# Substitutions in a minibinder against a Kocuria ArsR/SmtB family transcription factor

The binder covered a largely hydrophobic surface on an ArsR/SmtB family transcription factor from Kocuria: leucine-rich helices and their adjoining loops, with acidic side chains at one edge.

Target sequence: MNRSLARPTPAEPVSSLTEVLSALGNPVRLAVVVEVATRGPLSPGEIQVGVAASTLSQHLGVLRRAGIIRQETVGLRRPCHLRRKELSAGFPGLLDCVLELAEGSH

Starting binder, 84 residues: MSKKIFEKFSDKFEEHAEQFLNYFEEFARSIPTASDLPEEEREVIKDFFSVFSKALEKLKESKNKSIKEKALKLLEFFEKFLKN

Predicted complex (target, then binder):
């Protein structure tokens, strides 16, 4: 049966600190994270960060592999969610400090 | 008060700045010191510094001595690391 719904995130938080910080250390990816953090779950077409759709798709892949976002397919939509609980469990305060510093930089 | 979100985070700015610097110190310690990094990993660290160097520059001007010294040391570390 293909009735299994979303499983829990892996027991490990996300990725290593190095991988998470590297994923956030790109201006486009940081802007994406800020958008999703402030506006809630967004499909790729709703994310406006000034790059082509194929470039955005590549950046979303990096964020997903680092465990910062997850995407679900819901009908024709693929909303991006911040994995805020998992990041907070593995790296308390990290996402909050990055978001605050990012908002202050621009 | 359309900037309420910024004001909320800035009320905790110093706490976040200290957490930020602690994570960046841990990140800096994880970088192999004298070993040759693959070019791909050097580019990742370069991109990371390019994004966060402005934040570190701001934090080195903090009135909090601990934050100021940590930010200065991190700036010196990354600039030296990426110089070569």
């Amino acid at each position: 049966m293909n009735r299994s719904l979303a499983r829990p995130t892996p027991a490990e938080p996300v990725s290593s600190l190095t991988e998470v910080l590297s994923a956030l250390g790109n201006p486009v990816r940081l802007a994406v994270v800020v958008e999703v953090a402030t506006r809630g779950p967004l499909s790729p077409g709703e994310i406006q960060v000034g790059v082509a759709a194929s470039t955005l798709s590549q950046h979303l892949g990096v964020l997903r592999r680092a465990g910062i976002i997850r995407q679900e397919t819901v009908g024709l939509r693929r909303p991006c969610h911040l994995r805020r609980k998992e990041l907070s469990a593995g790296f308390p305060g990290l996402l909050d400090c990055v978001l605050e510093l990012a908002e202050g930089s621009h | 008060m359309s900037k309420k979100i910024f004001e909320k985070f800035s009320d905790k700015f110093e706490e976040h700045a200290e957490q930020f610097l602690n994570y960046f110190e841990e990140f800096a310690r994880s970088i192999p010191t004298a070993s040759d990094l693959p070019e791909e990993e050097r580019e990742v660290i370069k991109d990371f510094f390019s994004v966060f160097s402005k934040a570190l520059e701001k934090l080195k001007e903090s009135k909090n001595k601990s934050i100021k010294e940590k930010a200065l040391k991190l700036l010196e570390f990354f600039e030296k690391f990426l110089k070569n």

Binder helix 1 ran from target Leu101 past Cys97 to Leu17, while helix 2 lay across target Leu21 to Pro27 and reached Leu101. Structures and binding changes were computed rather than measured, with each outcome reflecting how a structure prediction model rated the mutant's interface.

Each mutant was built on and compared with the best design so far. All substitutions were in the binder.

## 1. Phe9→Asp, Phe27→Ala

Phe9→Asp with Phe27→Ala gave a predicted loss. Binder loop residue Phe9 had no consistent contact, whereas Phe27 in helix 1 had covered target Thr18 and Leu21. The mutant could not be placed reliably, but alanine probably left that patch exposed.

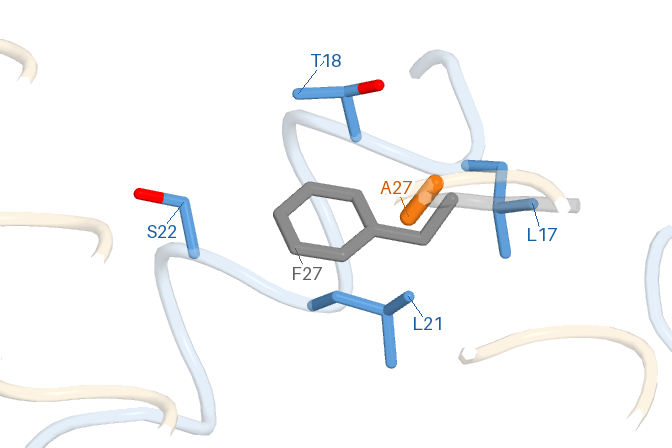
Phe27→Ala near target Thr18 and Leu21, with the old side chain gray, the new one orange and target residues blue. The close-ups each come from a single predicted structure, whose polar contacts are dashed; some don't hold up in repeat predictions, and the text doesn't count them.

## 2. Phe13→Tyr, Phe52→Tyr

With Phe13→Tyr and Phe52→Tyr, computed binding held steady, and neither was kept. In helix 1, Tyr13 retained target Leu101 and added Glu100. In helix 2, Tyr52 stayed against target Leu24 and Val98 and hydrogen-bonded to the Leu24 backbone. Both sites apparently had room for a hydroxyl.

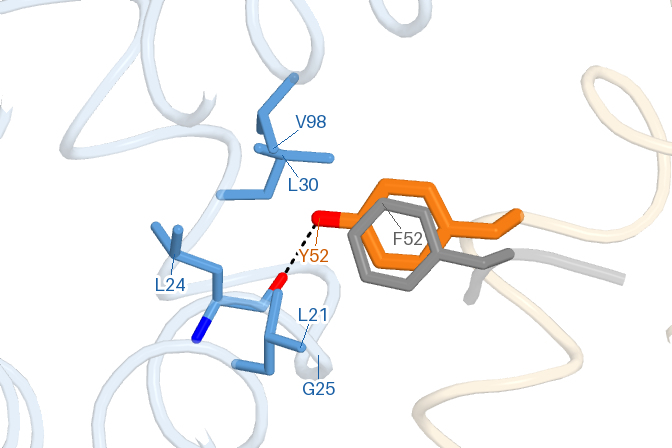
Phe52→Tyr among target Leu21, Leu24 and Val98.

## 3. Phe48→Asn, Phe52→Asn

Phe48→Asn plus Phe52→Asn decreased predicted affinity. These helix 2 rings had covered target Leu21, Leu24 and Val98. No dependable complex emerged, perhaps because small polar amides could not replace both rings on such a greasy surface.

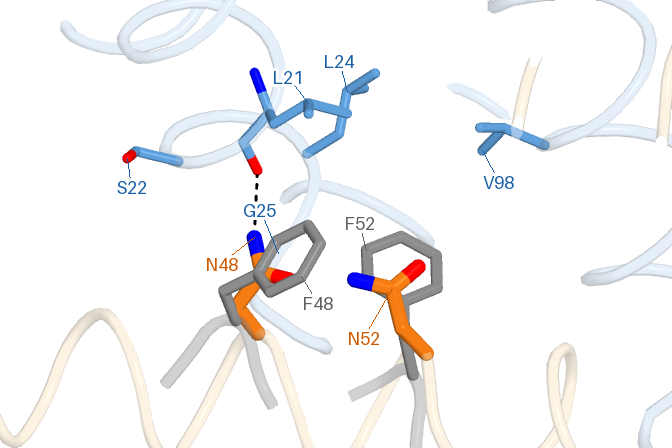
Phe48→Asn and Phe52→Asn beside target Leu21, Leu24 and Val98.

## 4. Asp47→Pro, Phe48→Tyr

Combining Asp47→Pro and Phe48→Tyr was computed to be strongly unfavorable. Binder Asp47 had only grazed target Gly25, and Phe48 had rested on target Leu21. The new arrangement was uncertain. Proline, which lacks a backbone amide hydrogen, may have distorted helix 2.

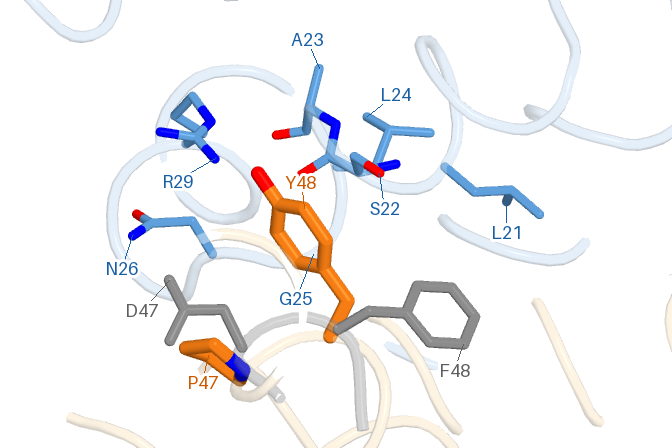
Asp47→Pro and Phe48→Tyr, overlaid on the earlier pose near target Leu21 and Gly25.

## 5. Tyr23→Val, Phe52→Thr

Tyr23→Val and Phe52→Thr produced a large predicted loss. Tyr23 in helix 1 had nestled among target Leu17, Phe91, Pro92 and Leu94, hydrogen-bonding to the Phe91 and Pro92 backbone. Valine presumably could not span that site, nor threonine replace the ring on target Leu24 and Val98, though the new contacts were unresolved.

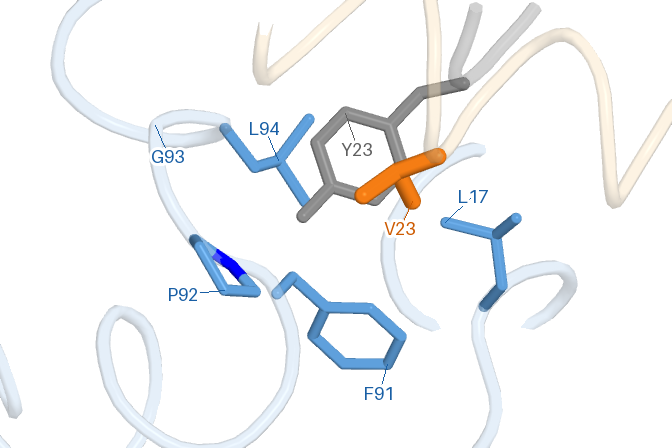
Tyr23→Val among target Leu17, Phe91, Pro92 and Leu94.

## 6. Phe13→His, Phe52→Trp

Phe13→His with Phe52→Trp left predicted affinity about the same, and the pair was set aside. Binder His13 traded target Leu101 for a hydrogen bond to Glu100, while Trp52 kept target Val98 and exchanged Leu24 for Leu30. Lost packing against target Pro92 and Ser22 may have offset the additions.

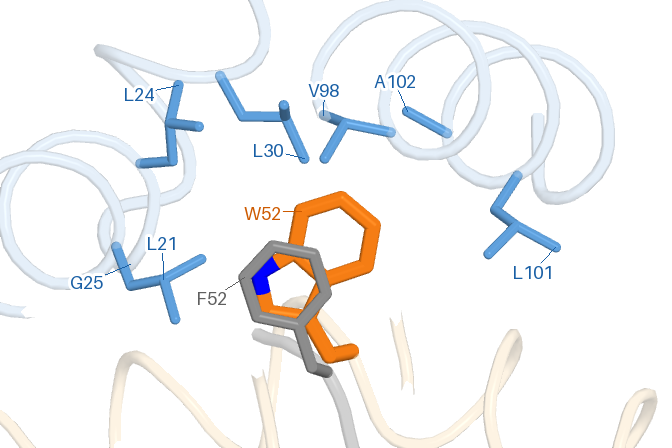
Phe52→Trp beside target Leu24, Leu30 and Val98.

## 7. Lys12→Met, Phe13→Leu

After Lys12→Met and Phe13→Leu, computed binding went down sharply. In helix 1, Lys12 had brushed target Glu100 and Phe13 had leaned on target Leu101. The mutant had no trustworthy placement. Losing either the flat ring or the positive charge near the acidic edge could have mattered.

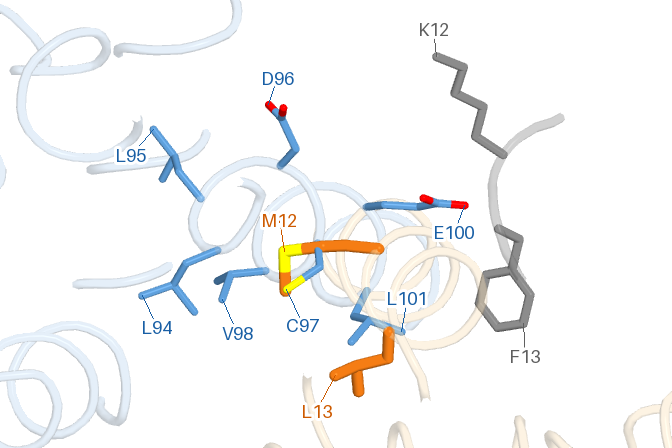
Lys12→Met and Phe13→Leu, overlaid on the earlier pose near target Glu100 and Leu101.

## 8. Lys12→Ile, Val51→Ala

Pairing Lys12→Ile with Val51→Ala was computed to be unfavorable. Val51 in helix 2 had fitted against target Gly25, Asn26 and Pro27. Alanine may have underfilled that turn, but the charge near target Glu100 also disappeared, and the binding geometry remained unclear.

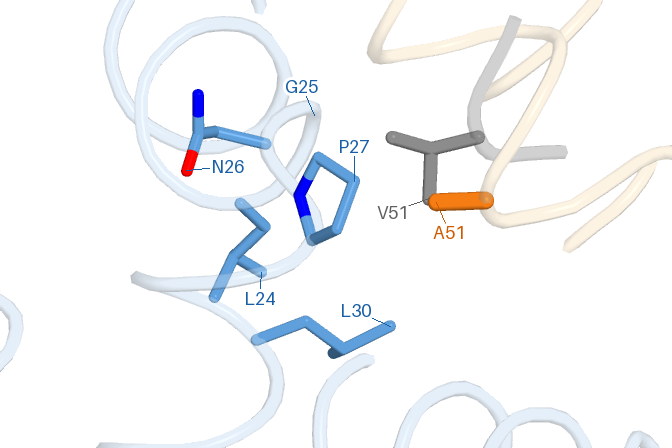
Val51→Ala at target Gly25, Asn26 and Pro27.

## 9. Val51→Ala, Phe52→Leu

Val51→Ala and Phe52→Leu decreased predicted affinity greatly. These helix 2 neighbors had covered target Leu24 through Pro27, along with Val98. Shrinking both plausibly removed too much packing, although no reliable structure showed this. The starting binder remained the best design so far.

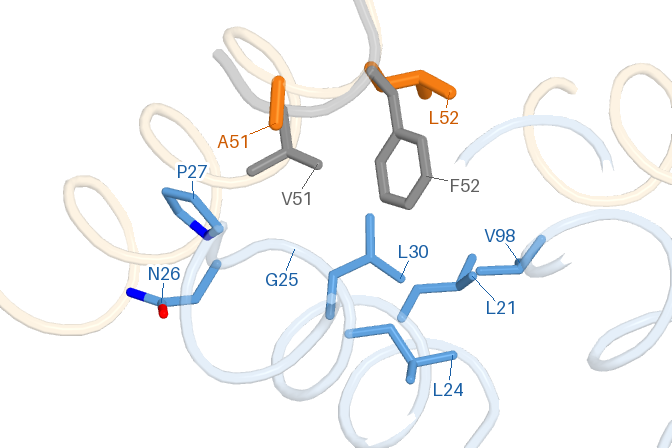
Val51→Ala and Phe52→Leu, overlaid on the earlier pose near target Leu24, Pro27 and Val98.

## 10. Phe48→Asn, Ala55→Leu

Phe48→Asn with Ala55→Leu gave a predicted gain, and both were carried forward. Binder Asn48 gave up target Leu21 and hydrogen-bonded to the backbone of Ser22 and Gly25, while binder Phe52 picked up target Leu21 and Gly25. Farther along helix 2, Leu55 extended alanine's contact with target Leu101 to Ala102.

Binder Phe20 and Val44 lost their hold on target Leu101 and Ser22, respectively. Unlike mutant 3, this design retained Phe52, which may have made the amide affordable by covering the vacated leucine.

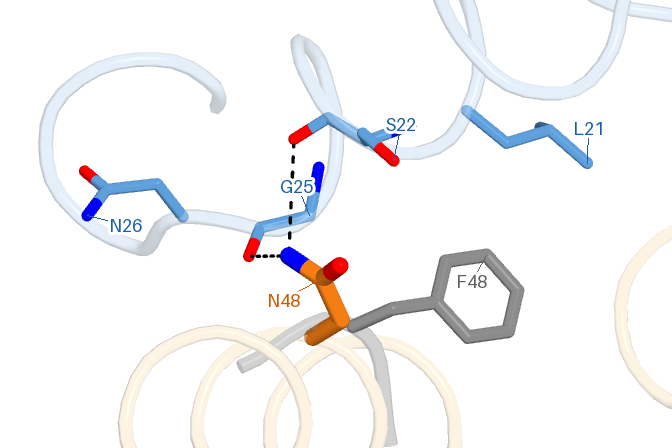
Phe48→Asn beside target Leu21, Ser22 and Gly25.

## 11. Tyr23→Phe, Phe27→Asn

Tyr23→Phe and Phe27→Asn sent computed binding far down. The binder lost the hydroxyl suited to bonding with the target Pro92 backbone, along with the ring over target Thr18 and Leu21. Either could have been responsible, and the mutant's position was uncertain.

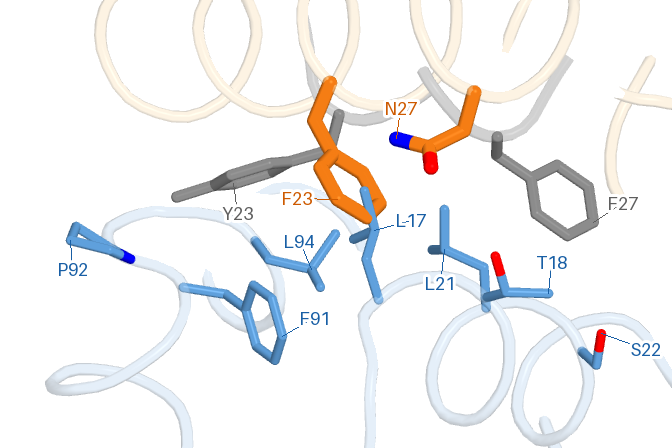
Tyr23→Phe and Phe27→Asn, overlaid on the earlier pose near target Thr18, Leu21 and Pro92.

## 12. Met1→Asn, Asn48→Gln

With Met1→Asn and Asn48→Gln, predicted affinity increased, and both were kept. Binder residue 1 had no lasting contact in either form. The longer Gln48 lay against target Ser22 and Gly25 without asparagine's hydrogen bonds. It may have fitted better, but the contacts did not clearly explain the improvement.

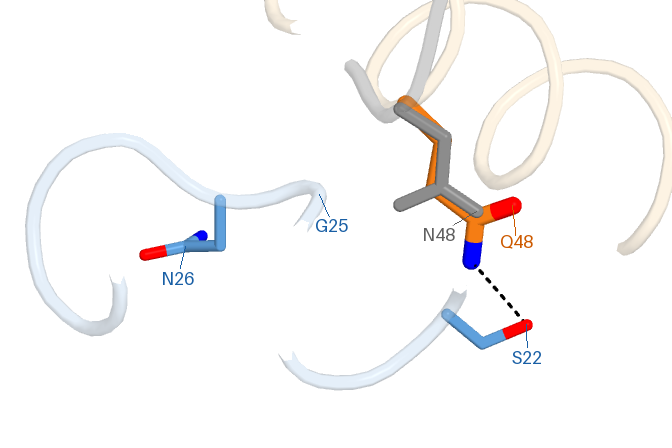
Asn48→Gln near target Ser22, Gly25 and Asn26.

## 13. Lys3→Ser, His16→Pro

Lys3→Ser plus His16→Pro was computed to be roughly neutral and was not retained. Binder loop position 3 stayed off the interface. In helix 1, His16 had met target Gly93 and Asp96, whereas proline only skimmed Cys97, suggesting that the histidine's contacts were dispensable.

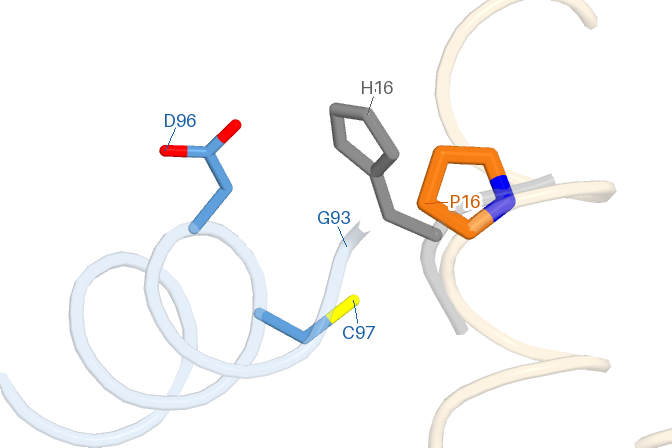
His16→Pro near target Gly93, Asp96 and Cys97.

## 14. Phe20→Tyr, Tyr23→Asn

Phe20→Tyr and Tyr23→Asn brought a large predicted loss. Phe20 in helix 1 had sat among target Leu94, Cys97, Val98 and Leu101, a nonpolar setting where a hydroxyl could be costly. Binder Asn23 was probably too short to bridge target Leu17 and Pro92. Neither new residue could be located reliably.

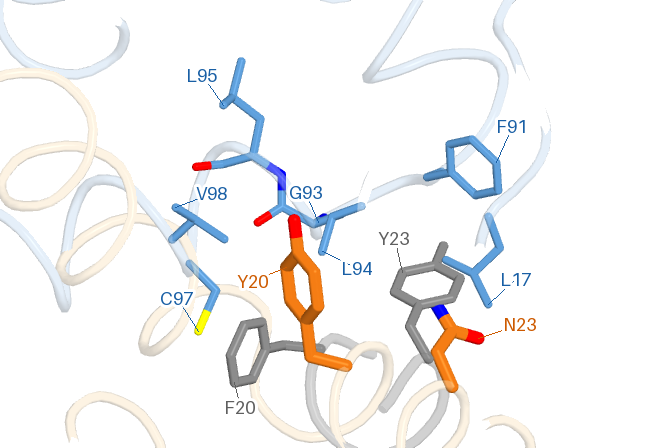
Phe20→Tyr and Tyr23→Asn, overlaid on the earlier pose near target Leu17, Leu94 and Cys97.

## 15. Gln48→Lys, Leu55→Met

After Gln48→Lys and Leu55→Met, predicted affinity decreased steeply. Binder Lys48 kept target Gly25 but lost Ser22, and residue 55 moved from target Leu101 and Ala102 to Leu21 and Cys97. The whole binder shifted, with helix 1 losing contacts to target Gly93, Asp96 and Glu100. The flexible replacements may have held helix 2 in register less well.

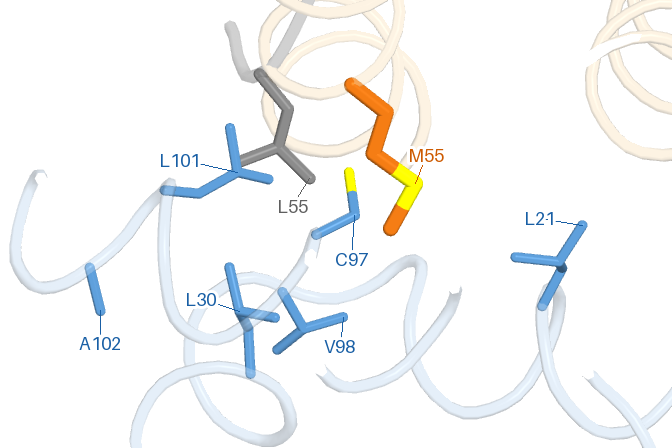
Leu55→Met with target Leu21, Cys97, Leu101 and Ala102.

## 16. Phe13→Met, Phe27→Val

Phe13→Met with Phe27→Val was computed to be highly unfavorable. Binder Phe13 had rested on target Glu100, and Phe27 on target Thr18 and Leu21. No convincing complex was obtained, possibly because removing both rings loosened helix 1 toward each end.

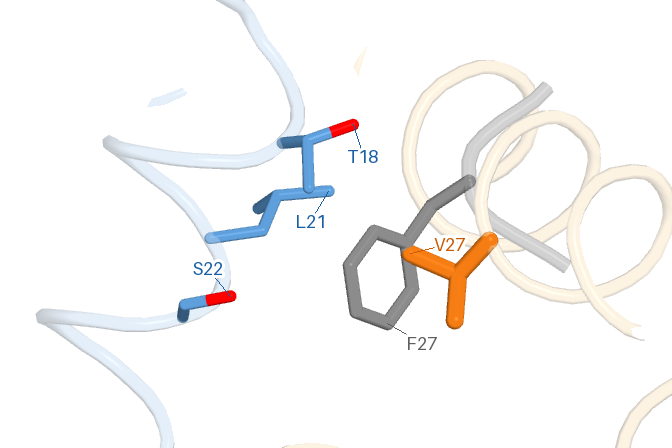
Phe27→Val, overlaid on the earlier pose near target Thr18, Leu21 and Ser22.

## 17. Tyr23→Glu, Phe27→Leu

With Tyr23→Glu and Phe27→Leu, computed binding went down markedly. The new contacts could not be established. Glutamate likely suited the hydrophobic site at target Leu17, Phe91 and Leu94 poorly, and leucine offered less surface than a ring to target Thr18 and Leu21.

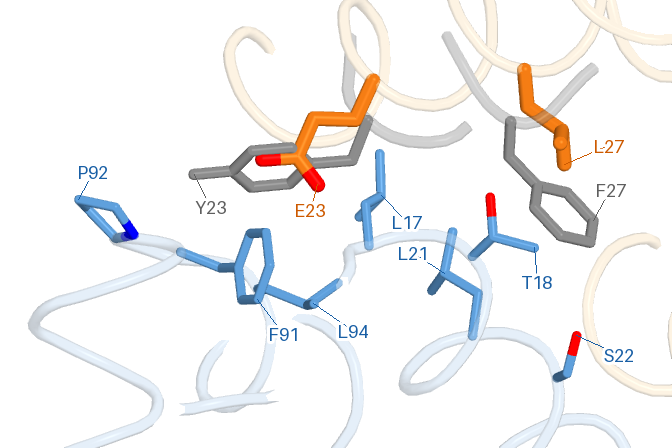
Tyr23→Glu and Phe27→Leu, overlaid on the earlier pose near target Leu17, Leu21 and Phe91.

## 18. Phe27→Tyr, Leu55→Ala

Phe27→Tyr and Leu55→Ala resulted in a predicted loss. Binder Tyr27 preserved contact with target Thr18 and Leu21, while Ala55 kept target Leu101 but lost Ala102. A new hydrogen bond from binder Lys58 to the target Gly104 backbone did not compensate. As in mutant 10, leucine appeared useful, though a cost from the tyrosine could not be excluded.

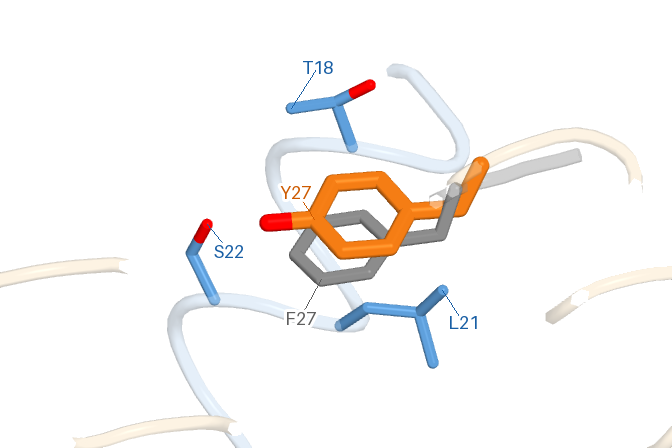
Phe27→Tyr beside target Thr18, Leu21 and Ser22.

## 19. Ser2→Asn, Glu14→Leu

Ser2→Asn plus Glu14→Leu increased predicted affinity, and both were kept. Neither position, in the opening loop and helix 1 respectively, steadily touched the target before or after. Elsewhere, binder Phe9 reached target Leu101 and binder Ser10 hydrogen-bonded to target Glu100, while some packing on target Leu24, Pro92 and Asp96 disappeared. The effect was presumably indirect, perhaps through repositioning of the loop.

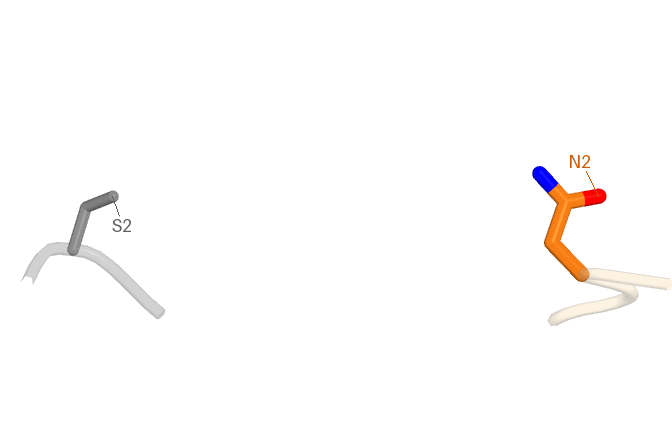
Ser2→Asn with the old binder overlaid on the new pose and no target residue near enough to draw.

## What the predictions favored

Mutant 19 was the best overall, with a large predicted gain over the start. It carried Met1→Asn, Ser2→Asn, Glu14→Leu, Phe48→Gln and Ala55→Leu.

Final binder: NNKKIFEKFSDKFLEHAEQFLNYFEEFARSIPTASDLPEEEREVIKDQFSVFSKLLEKLKESKNKSIKEKALKLLEFFEKFLKN

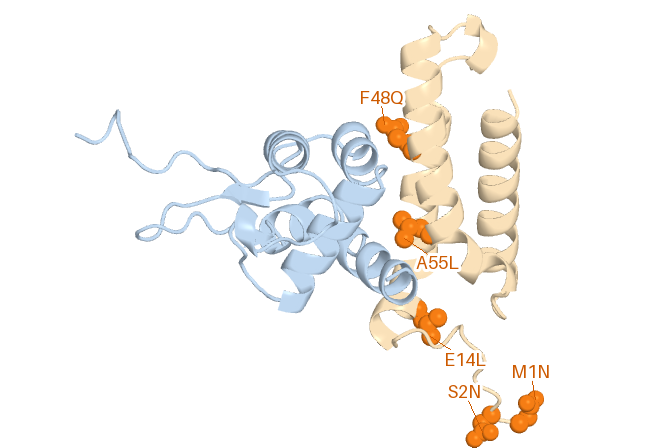
The final complex, with the target pale blue, the binder pale orange and side chains differing from the start as orange spheres.

Because substitutions came in pairs, individual preferences remained inferences. The predictions favored an aromatic binder face: Phe20 on target Leu94 and Val98, Tyr23 between target Leu17 and the Pro92 backbone, and Phe27 over target Thr18 and Leu21. Binder positions 13 and 52 tolerated other aromatic rings.

On helix 2, they favored Val51 against the turn at target Gly25, Leu55 on target Leu101 and Ala102, and a neutral amide at 48 when Phe52 and Leu55 were present. At the acidic edge, binder Lys12 formed a modelled salt bridge with target Asp96, and binder Ser10 bonded to target Glu100.

The combinations to avoid, by these predictions, stripped rings from binder positions 13, 23, 27 or 52, shrank 51 or 55, made 12 hydrophobic, paired Pro47 with Tyr48, or paired Lys48 with Met55.